User: What surface does this nanobody cover on its target, a thioredoxin family protein from Bacillaceae?

Target: MKQQLSYLILTSFLLTSGCWATEAVTNYPFENEEEQIITVLFSNNHTIQNESSFYDALLEFQQLYPDYDLPLTIVYEDERDIIQYFEITEFPTLLVIDGQTVELRIEGHHGKEDILNKLNSIVPQQM

Starting nanobody: QVQLVESGGGLVQAGASLRLSCAASGSISSVLILTMGWYRQAPGKQRELVAAINNGNGRTNYADSVKGRFTISRDRAKNMVYLQMNSLKPEDTAVYYCNFYYYGGSGPYESWGQGTQVTVSS

Here is the predicted structure of the unmutated complex.
Amino acid sequence: MKQQLSYLILTSFLLTSGCWATEAVTNYPFENEEEQIITVLFSNNHTIQNESSFYDALLEFQQLYPDYDLPLTIVYEDERDIIQYFEITEFPTLLVIDGQTVELRIEGHHGKEDILNKLNSIVPQQM
Amino acid sequence: QVQLVESGGGLVQAGASLRLSCAASGSISSVLILTMGWYRQAPGKQRELVAAINNGNGRTNYADSVKGRFTISRDRAKNMVYLQMNSLKPEDTAVYYCNFYYYGGSGPYESWGQGTQVTVSS
Repeated sequence: MKQQLSYLILTSFLLTSGCWATEAVTNYPFENEEEQIITVLFSNNHTIQNESSFYDALLEFQQLYPDYDLPLTIVYEDERDIIQYFEITEFPTLLVIDGQTVELRIEGHHGKEDILNKLNSIVPQQM
Repeated sequence: QVQLVESGGGLVQAGASLRLSCAASGSISSVLILTMGWYRQAPGKQRELVAAINNGNGRTNYADSVKGRFTISRDRAKNMVYLQMNSLKPEDTAVYYCNFYYYGGSGPYESWGQGTQVTVSS
């Protein structure tokens, strides 16, 4: 009798917790209010050398397209809620996000020219 | 090679407001700006973080002592960072420094301004 009541109470509590968990999963984690394109590099300290190609590609991209604002954010592996939201499974991972939509996802080790070619693919046609 | 110049400091009474500005110049197009912030140092004390803003996503971080009173913001087009300081207290008296953290092709770098004095009288 008391054990069955404890299960019913726990079930009700879990439904409430489910509502909280659902809100956390559906919340876009960044505070960019301007509906602009942003770049996010997910990083851990174990892959520092793999990350230099991403920084160098982003620098070259910025120089090639000075009017195309693509600001960079670094998110480390201890930011677990953000990592879960974007379903990050390896490091480094680069995302380009337009509004709240992931437009480009580059997972794992890549060379600078490969990254740059992928970045170039998101630029609108020449004006 | 990023140069920073702070302005907007001064002498004010407790409860007043000030707005600090930080102008960035130099090789801005040759670096990736990552984080911008304001630090302060009172006489005989360690330099402490006041507020920081992530250039990429606009997320902010504040020292507990200034939450709800100070607001950091940025204008990326003008390469400006601001600190709106409301409800100033004598404890806010310090030299305020602007800081940019950025990638410059061989690793991350920091640039610091020369500072602007804020003095809050009781």

Model: CDR1 and CDR3 meet the target's helix bearing Tyr55, Asp56, Leu58, Leu59 and Gln62. CDR1 and CDR2 reach its strand at Leu72 and Thr73, while CDR2 and the framework touch its loops at Phe30 and Asp69. Numbering is sequential along each chain, not an antibody scheme. All structures and binding effects here are model predictions, not experimental findings.

User: What does L32V+N54T do?

Model: Computed binding goes down sharply, with no reliable pose. In the starting design, Leu32 rests against target Tyr55, Leu58 and Leu59, and Asn54 hydrogen-bonds to target Thr73. The shorter replacements may not reach, though either could be responsible.

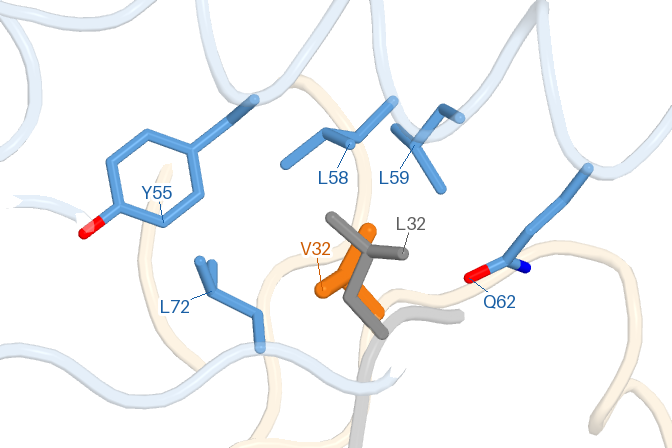
L32V near target Tyr55, Leu58 and Leu59, with the old side chain gray, the new orange and target residues blue. Here and below, any dashes link polar atoms that lie close in one sampled model; the text follows the consensus of the predictions, so the two can differ.

User: And S29G+L34A?

Model: The predicted effect is strongly negative. The binder shifts, losing its backbone hydrogen bond from position 29 to target Gln62 and the bond from Tyr103 to target Asp56. Ala34 only grazes target Ile74, leaving target Leu72, formerly covered by Leu34, to the binder's Leu32.

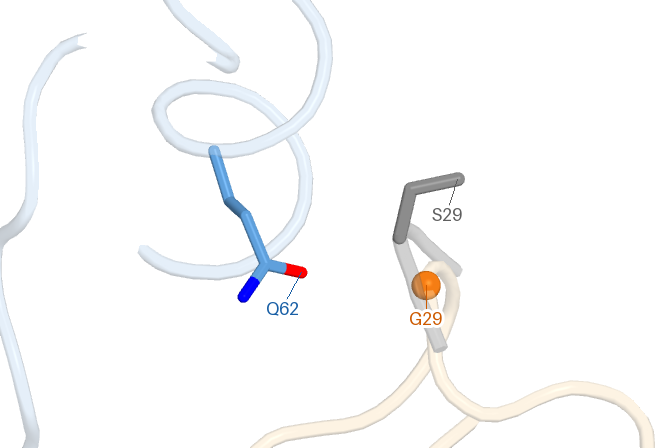
S29G beside target Gln62.

User: What about L34S alone?

Model: It is expected to hurt badly, and no dependable pose emerges. Small, polar serine probably cannot replace leucine's hydrophobic contact with target Leu72.

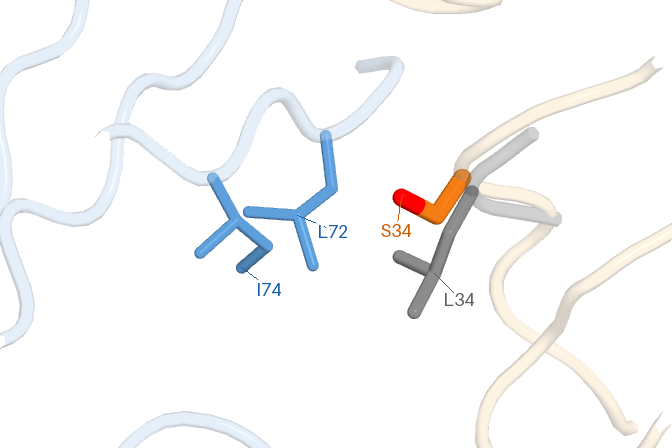
L34S with target Leu72 and Ile74.

User: How does S30Y+G58R+Y103N+G105Y fare?

Model: It is computed to be highly unfavorable, with the binding mode uncertain. Three small residues at the interface's edge become bulky, and Tyr103 loses the ring that lies against target Tyr55 and Leu59. Crowding and lost packing are both plausible causes.

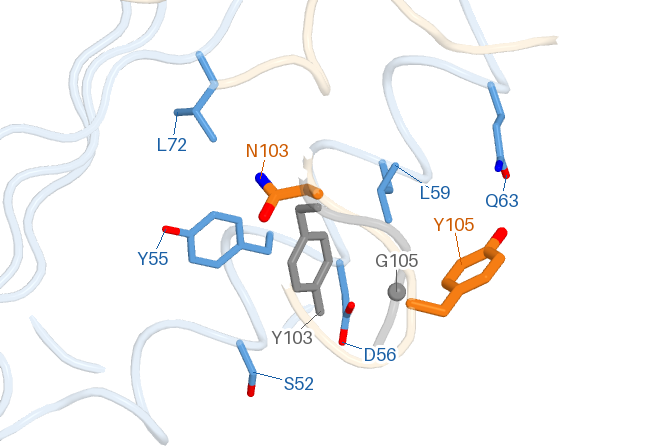
Y103N and G105Y overlaid on the earlier pose, near target Tyr55, Asp56 and Leu59.

User: And V31H+L34M?

Model: Computed binding goes down steeply. His31 keeps the backbone hydrogen bond to target Gln62, while Met34 contacts target Ile74 instead of Leu72. Leucine's branched shape may matter, but histidine could also contribute.

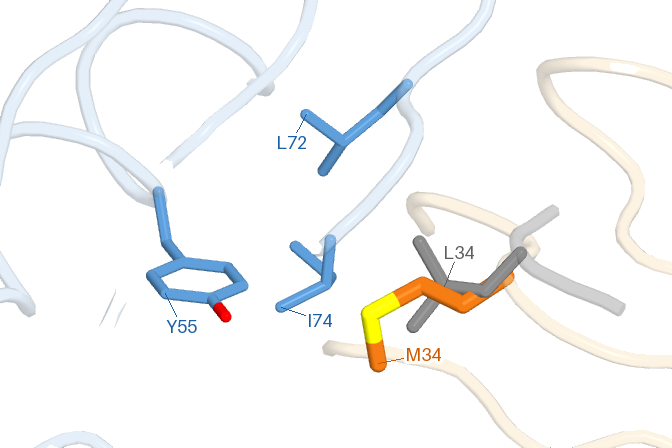
L34M among target Tyr55, Leu72 and Ile74.

User: What happens with L32D+N55Q+G56L+Y103F?

Model: The predicted effect is very negative, leaving no trustworthy pose. Asp32 brings charge to a hydrophobic contact, Phe103 lacks the hydroxyl for target Asp56, and Leu56 adds bulk near the target's strand. Their separate costs are unknown.

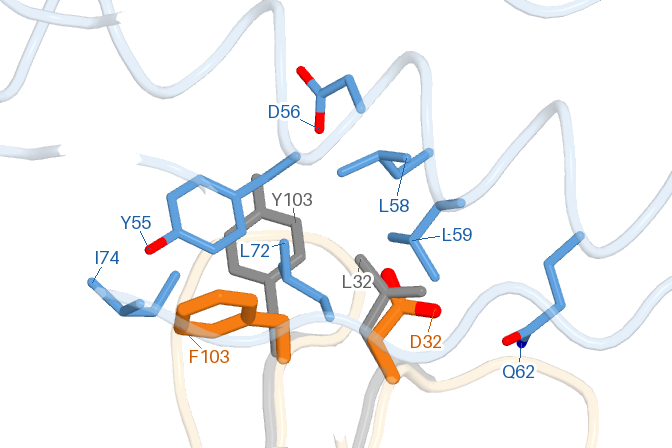
Y103F and L32D overlaid on the earlier pose, near target Tyr55, Asp56 and Leu58.

User: What about I28W?

Model: Computed binding is essentially unchanged. Both residues merely brush target Gln62. The pose moves, with Tyr103 gaining packing against target Asp56 and Asn54 losing its hydrogen bond to target Thr73, perhaps an even trade.

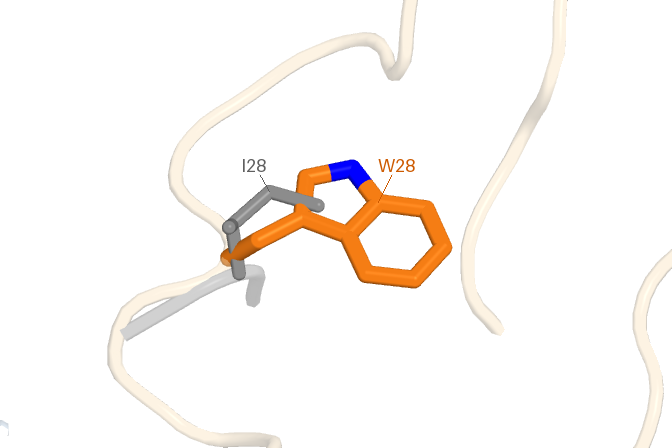
I28W with the old binder overlaid on the new pose and no target residue close enough to draw.

User: And P108F?

Model: This swap is expected to help, and the variant becomes the current lead. Pro108 in CDR3 has no lasting contact, whereas phenylalanine settles against target Tyr55 and Ile74, probably burying more hydrophobic surface. The binder's Asn57 also gains a backbone-to-backbone hydrogen bond with target Glu31.

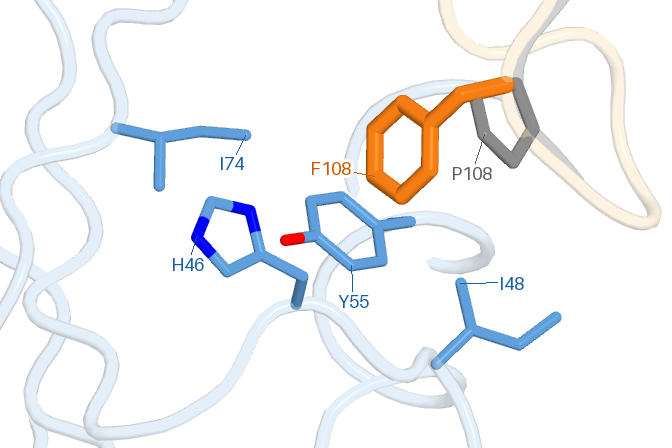
P108F with target Ile48, Tyr55 and Ile74.

User: What does T35W+N57S do on that background?

Model: Computed binding goes up, so both swaps carry forward. Ser57 keeps asparagine's backbone bonds to target Glu31, Asn32 and Thr73 and adds packing against Thr73. The binder's Arg59 trades contact with target Glu31 for a salt bridge to Glu79. Serine may let CDR2 sit closer, but Trp35, despite having no stable target contact, could help indirectly.

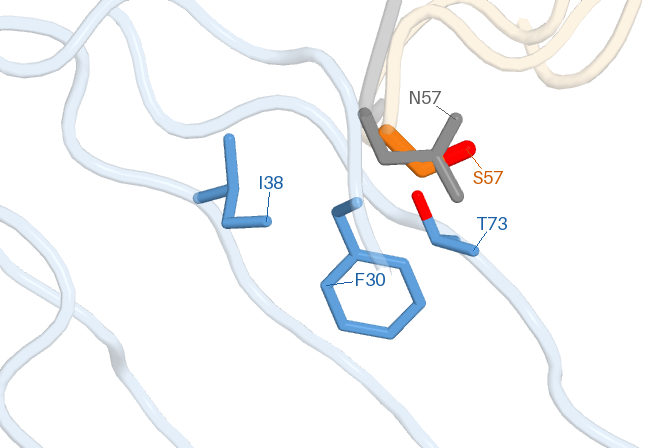
N57S beside target Phe30, Ile38 and Thr73.

User: How about G56W+F108Y?

Model: The pair is computed to be very unfavorable. Trp56 presses against target Leu72, Thr73 and Ile74, which glycine at most skims, and Tyr108 loses target Ile74. The binder shifts and CDR1's backbone bonds to target Gln62 break, suggesting that the added bulk displaces it.

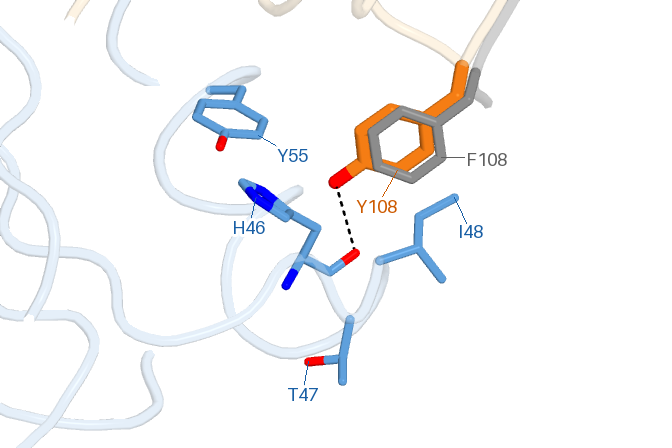
F108Y near target Ile48 and Tyr55, with the old binder overlaid on the new pose.

User: And I28L+Y102F+F108L+Y109Q?

Model: The predicted effect is negative. Phe108 in the current lead touches target Ile48, Tyr55 and Ile74, but Leu108 keeps only Ile48. That is a plausible cause, since the other positions make little or no contact before or after.

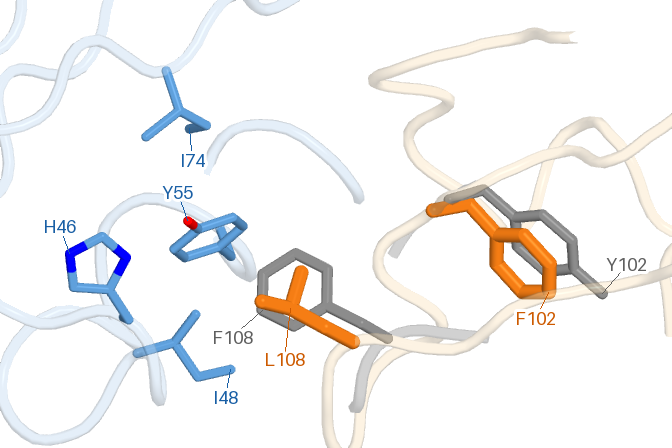
F108L and Y102F with target Ile48, Tyr55 and Ile74.

User: What about F108I alone?

Model: It is expected to hurt. Isoleucine also retains only target Ile48, suggesting that hydrophobicity is not enough and the ring supplies the reach to Tyr55 and Ile74.

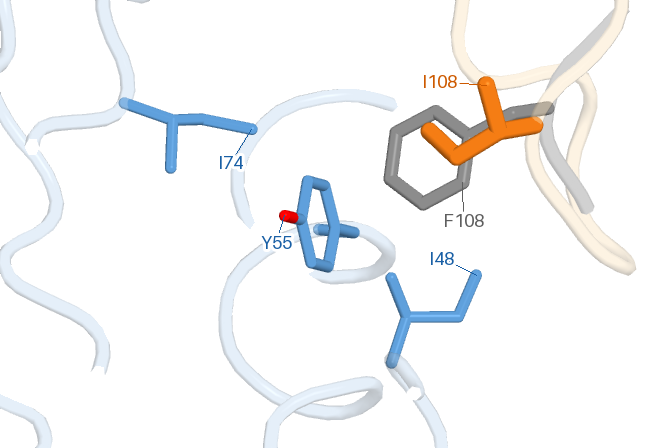
F108I among target Ile48, Tyr55 and Ile74.

User: How does N54E+N55R+Y101D+S106G fare?

Model: It is computed to be favorable and becomes the current lead. Asn55 only grazes target Pro71, whereas Arg55 lies against it and forms a salt bridge with target Asp69. Glu54 hydrogen-bonds to the target's Ile74 backbone instead of Thr73. The binder's Arg59 and Arg76 gain bonds to the target's backbone, although Phe108 loses target Ile48. Asp101 and Gly106 make no persistent contact, so CDR2 is the likelier source, but no swap is tested alone.

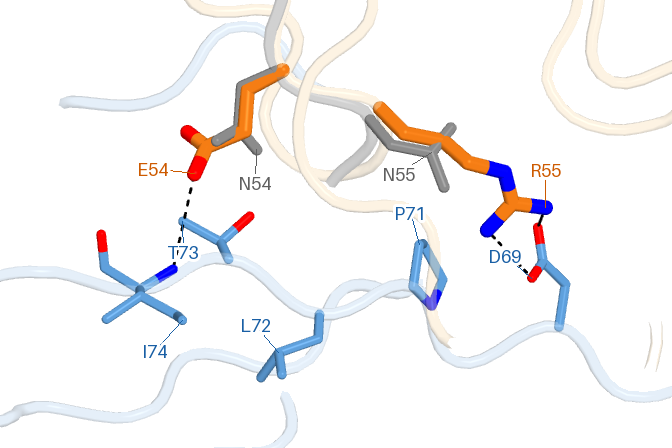
N54E and N55R along target Asp69, Pro71, Thr73 and Ile74.

User: And Y103F by itself?

Model: Computed binding goes down dramatically. Without the hydroxyl, the bond to target Asp56 disappears and the ring leaves target Leu59 for Leu72 and Ile74, still touching Tyr55. The pose shifts, breaking CDR1's backbone bonds to target Gln62. The hydroxyl appears to help hold the binder in place.

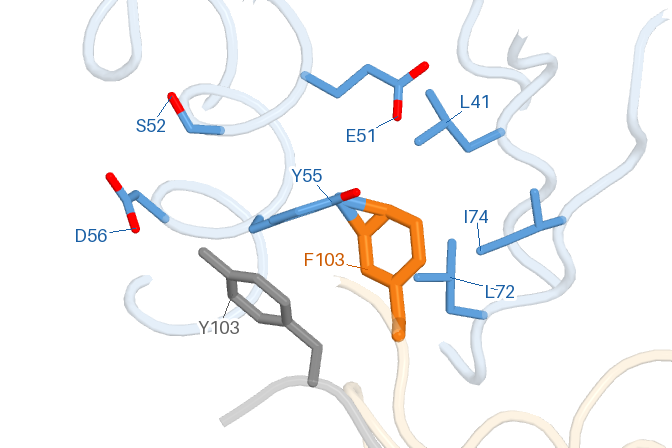
Y103F with target Tyr55, Asp56, Leu72 and Ile74.

User: What about L34D+R59S+Y103D+G104L?

Model: The variant is expected to hurt severely, and no convincing pose is found. Aspartates replace two hydrophobic contacts, one beside the target's like-charged Asp56, and Ser59 cannot form arginine's salt bridge to target Glu79. Any of these could contribute.

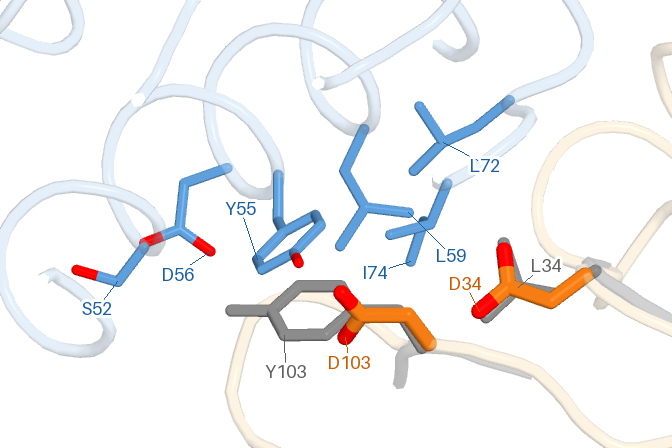
Y103D and L34D overlaid on the earlier pose, near target Asp56, Leu72 and Ile74.

User: And L32Y+L34D+Y103F+G106V?

Model: The predicted effect is heavily negative. Tyr32 touches target Leu59 and Gln62 but loses Tyr55 and Leu58, Asp34 hardly reaches target Leu72, and Phe103 has no bond to target Asp56. New polar contacts from framework arginines apparently cannot compensate.

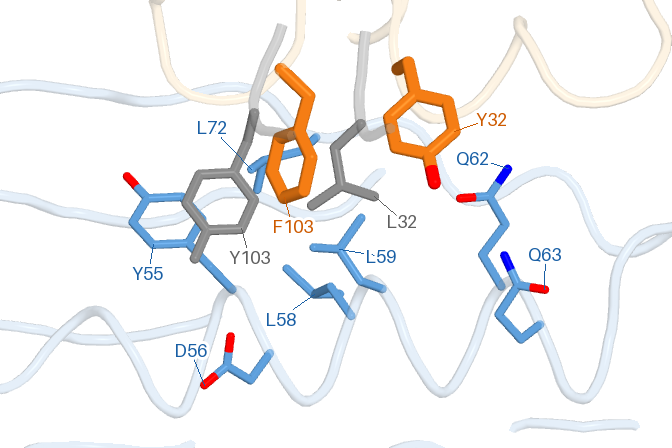
L32Y and Y103F with target Tyr55, Asp56, Leu58 and Leu59.

User: What does S57T do?

Model: Computed binding stays about level, so serine remains. Threonine keeps the packing against target Phe30 and Thr73, but loses the backbone bond to Thr73. The binder's Glu54 and Arg59 lose their bonds to target Ile74, perhaps offset by Tyr103 and Phe108 reaching target Ile48.

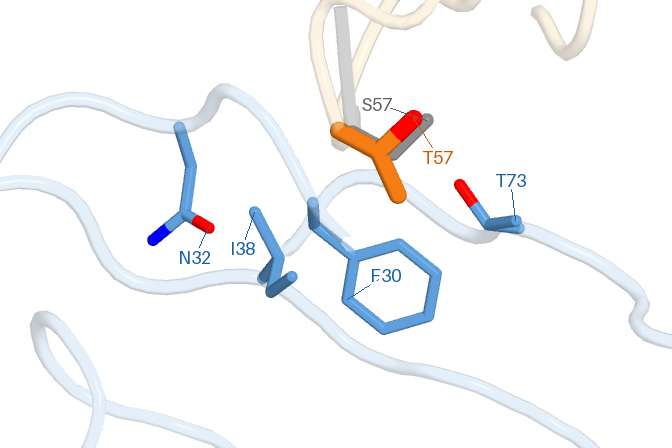
S57T beside target Phe30, Asn32 and Thr73.

User: Which design is best overall, and what does this target want?

Model: The best carries T35W+N54E+N55R+N57S+Y101D+S106G+P108F. Its computed binding is far above the start's, with a confidently predicted interface.

Final nanobody: QVQLVESGGGLVQAGASLRLSCAASGSISSVLILWMGWYRQAPGKQRELVAAIERGSGRTNYADSVKGRFTISRDRAKNMVYLQMNSLKPEDTAVYYCNFDYYGGGGFYESWGQGTQVTVSS

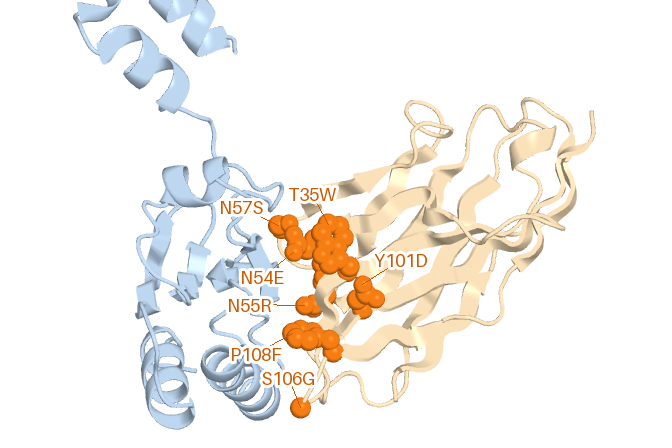
The final complex, with the target pale blue, the binder pale orange and side chains differing from the start as orange spheres.

The predictions favor a hydrophobic center, with binder Leu32 against the target's helix, Leu34 against its Leu72 and Ile74, and a phenylalanine at 108 spanning its Tyr55 and Ile74. Binder position 103 needs tyrosine, whose ring packs while its hydroxyl bonds to target Asp56. Single swaps support the choices at 34, 103 and 108, while Leu32 is only changed in combinations.

Around that center, they favor keeping CDR1's backbone bonds to target Gln62, serine or threonine at binder position 57, and Glu54 reaching the target's strand. Binder Arg55 and Arg76 pair with target Asp69, and Arg59 with target Glu79, though their individual contributions are untested.

They argue against small or polar residues at binder positions 32 and 34, losing Tyr103's hydroxyl, aliphatic replacements for Phe108 and, less certainly, bulk in place of the binder's Gly56.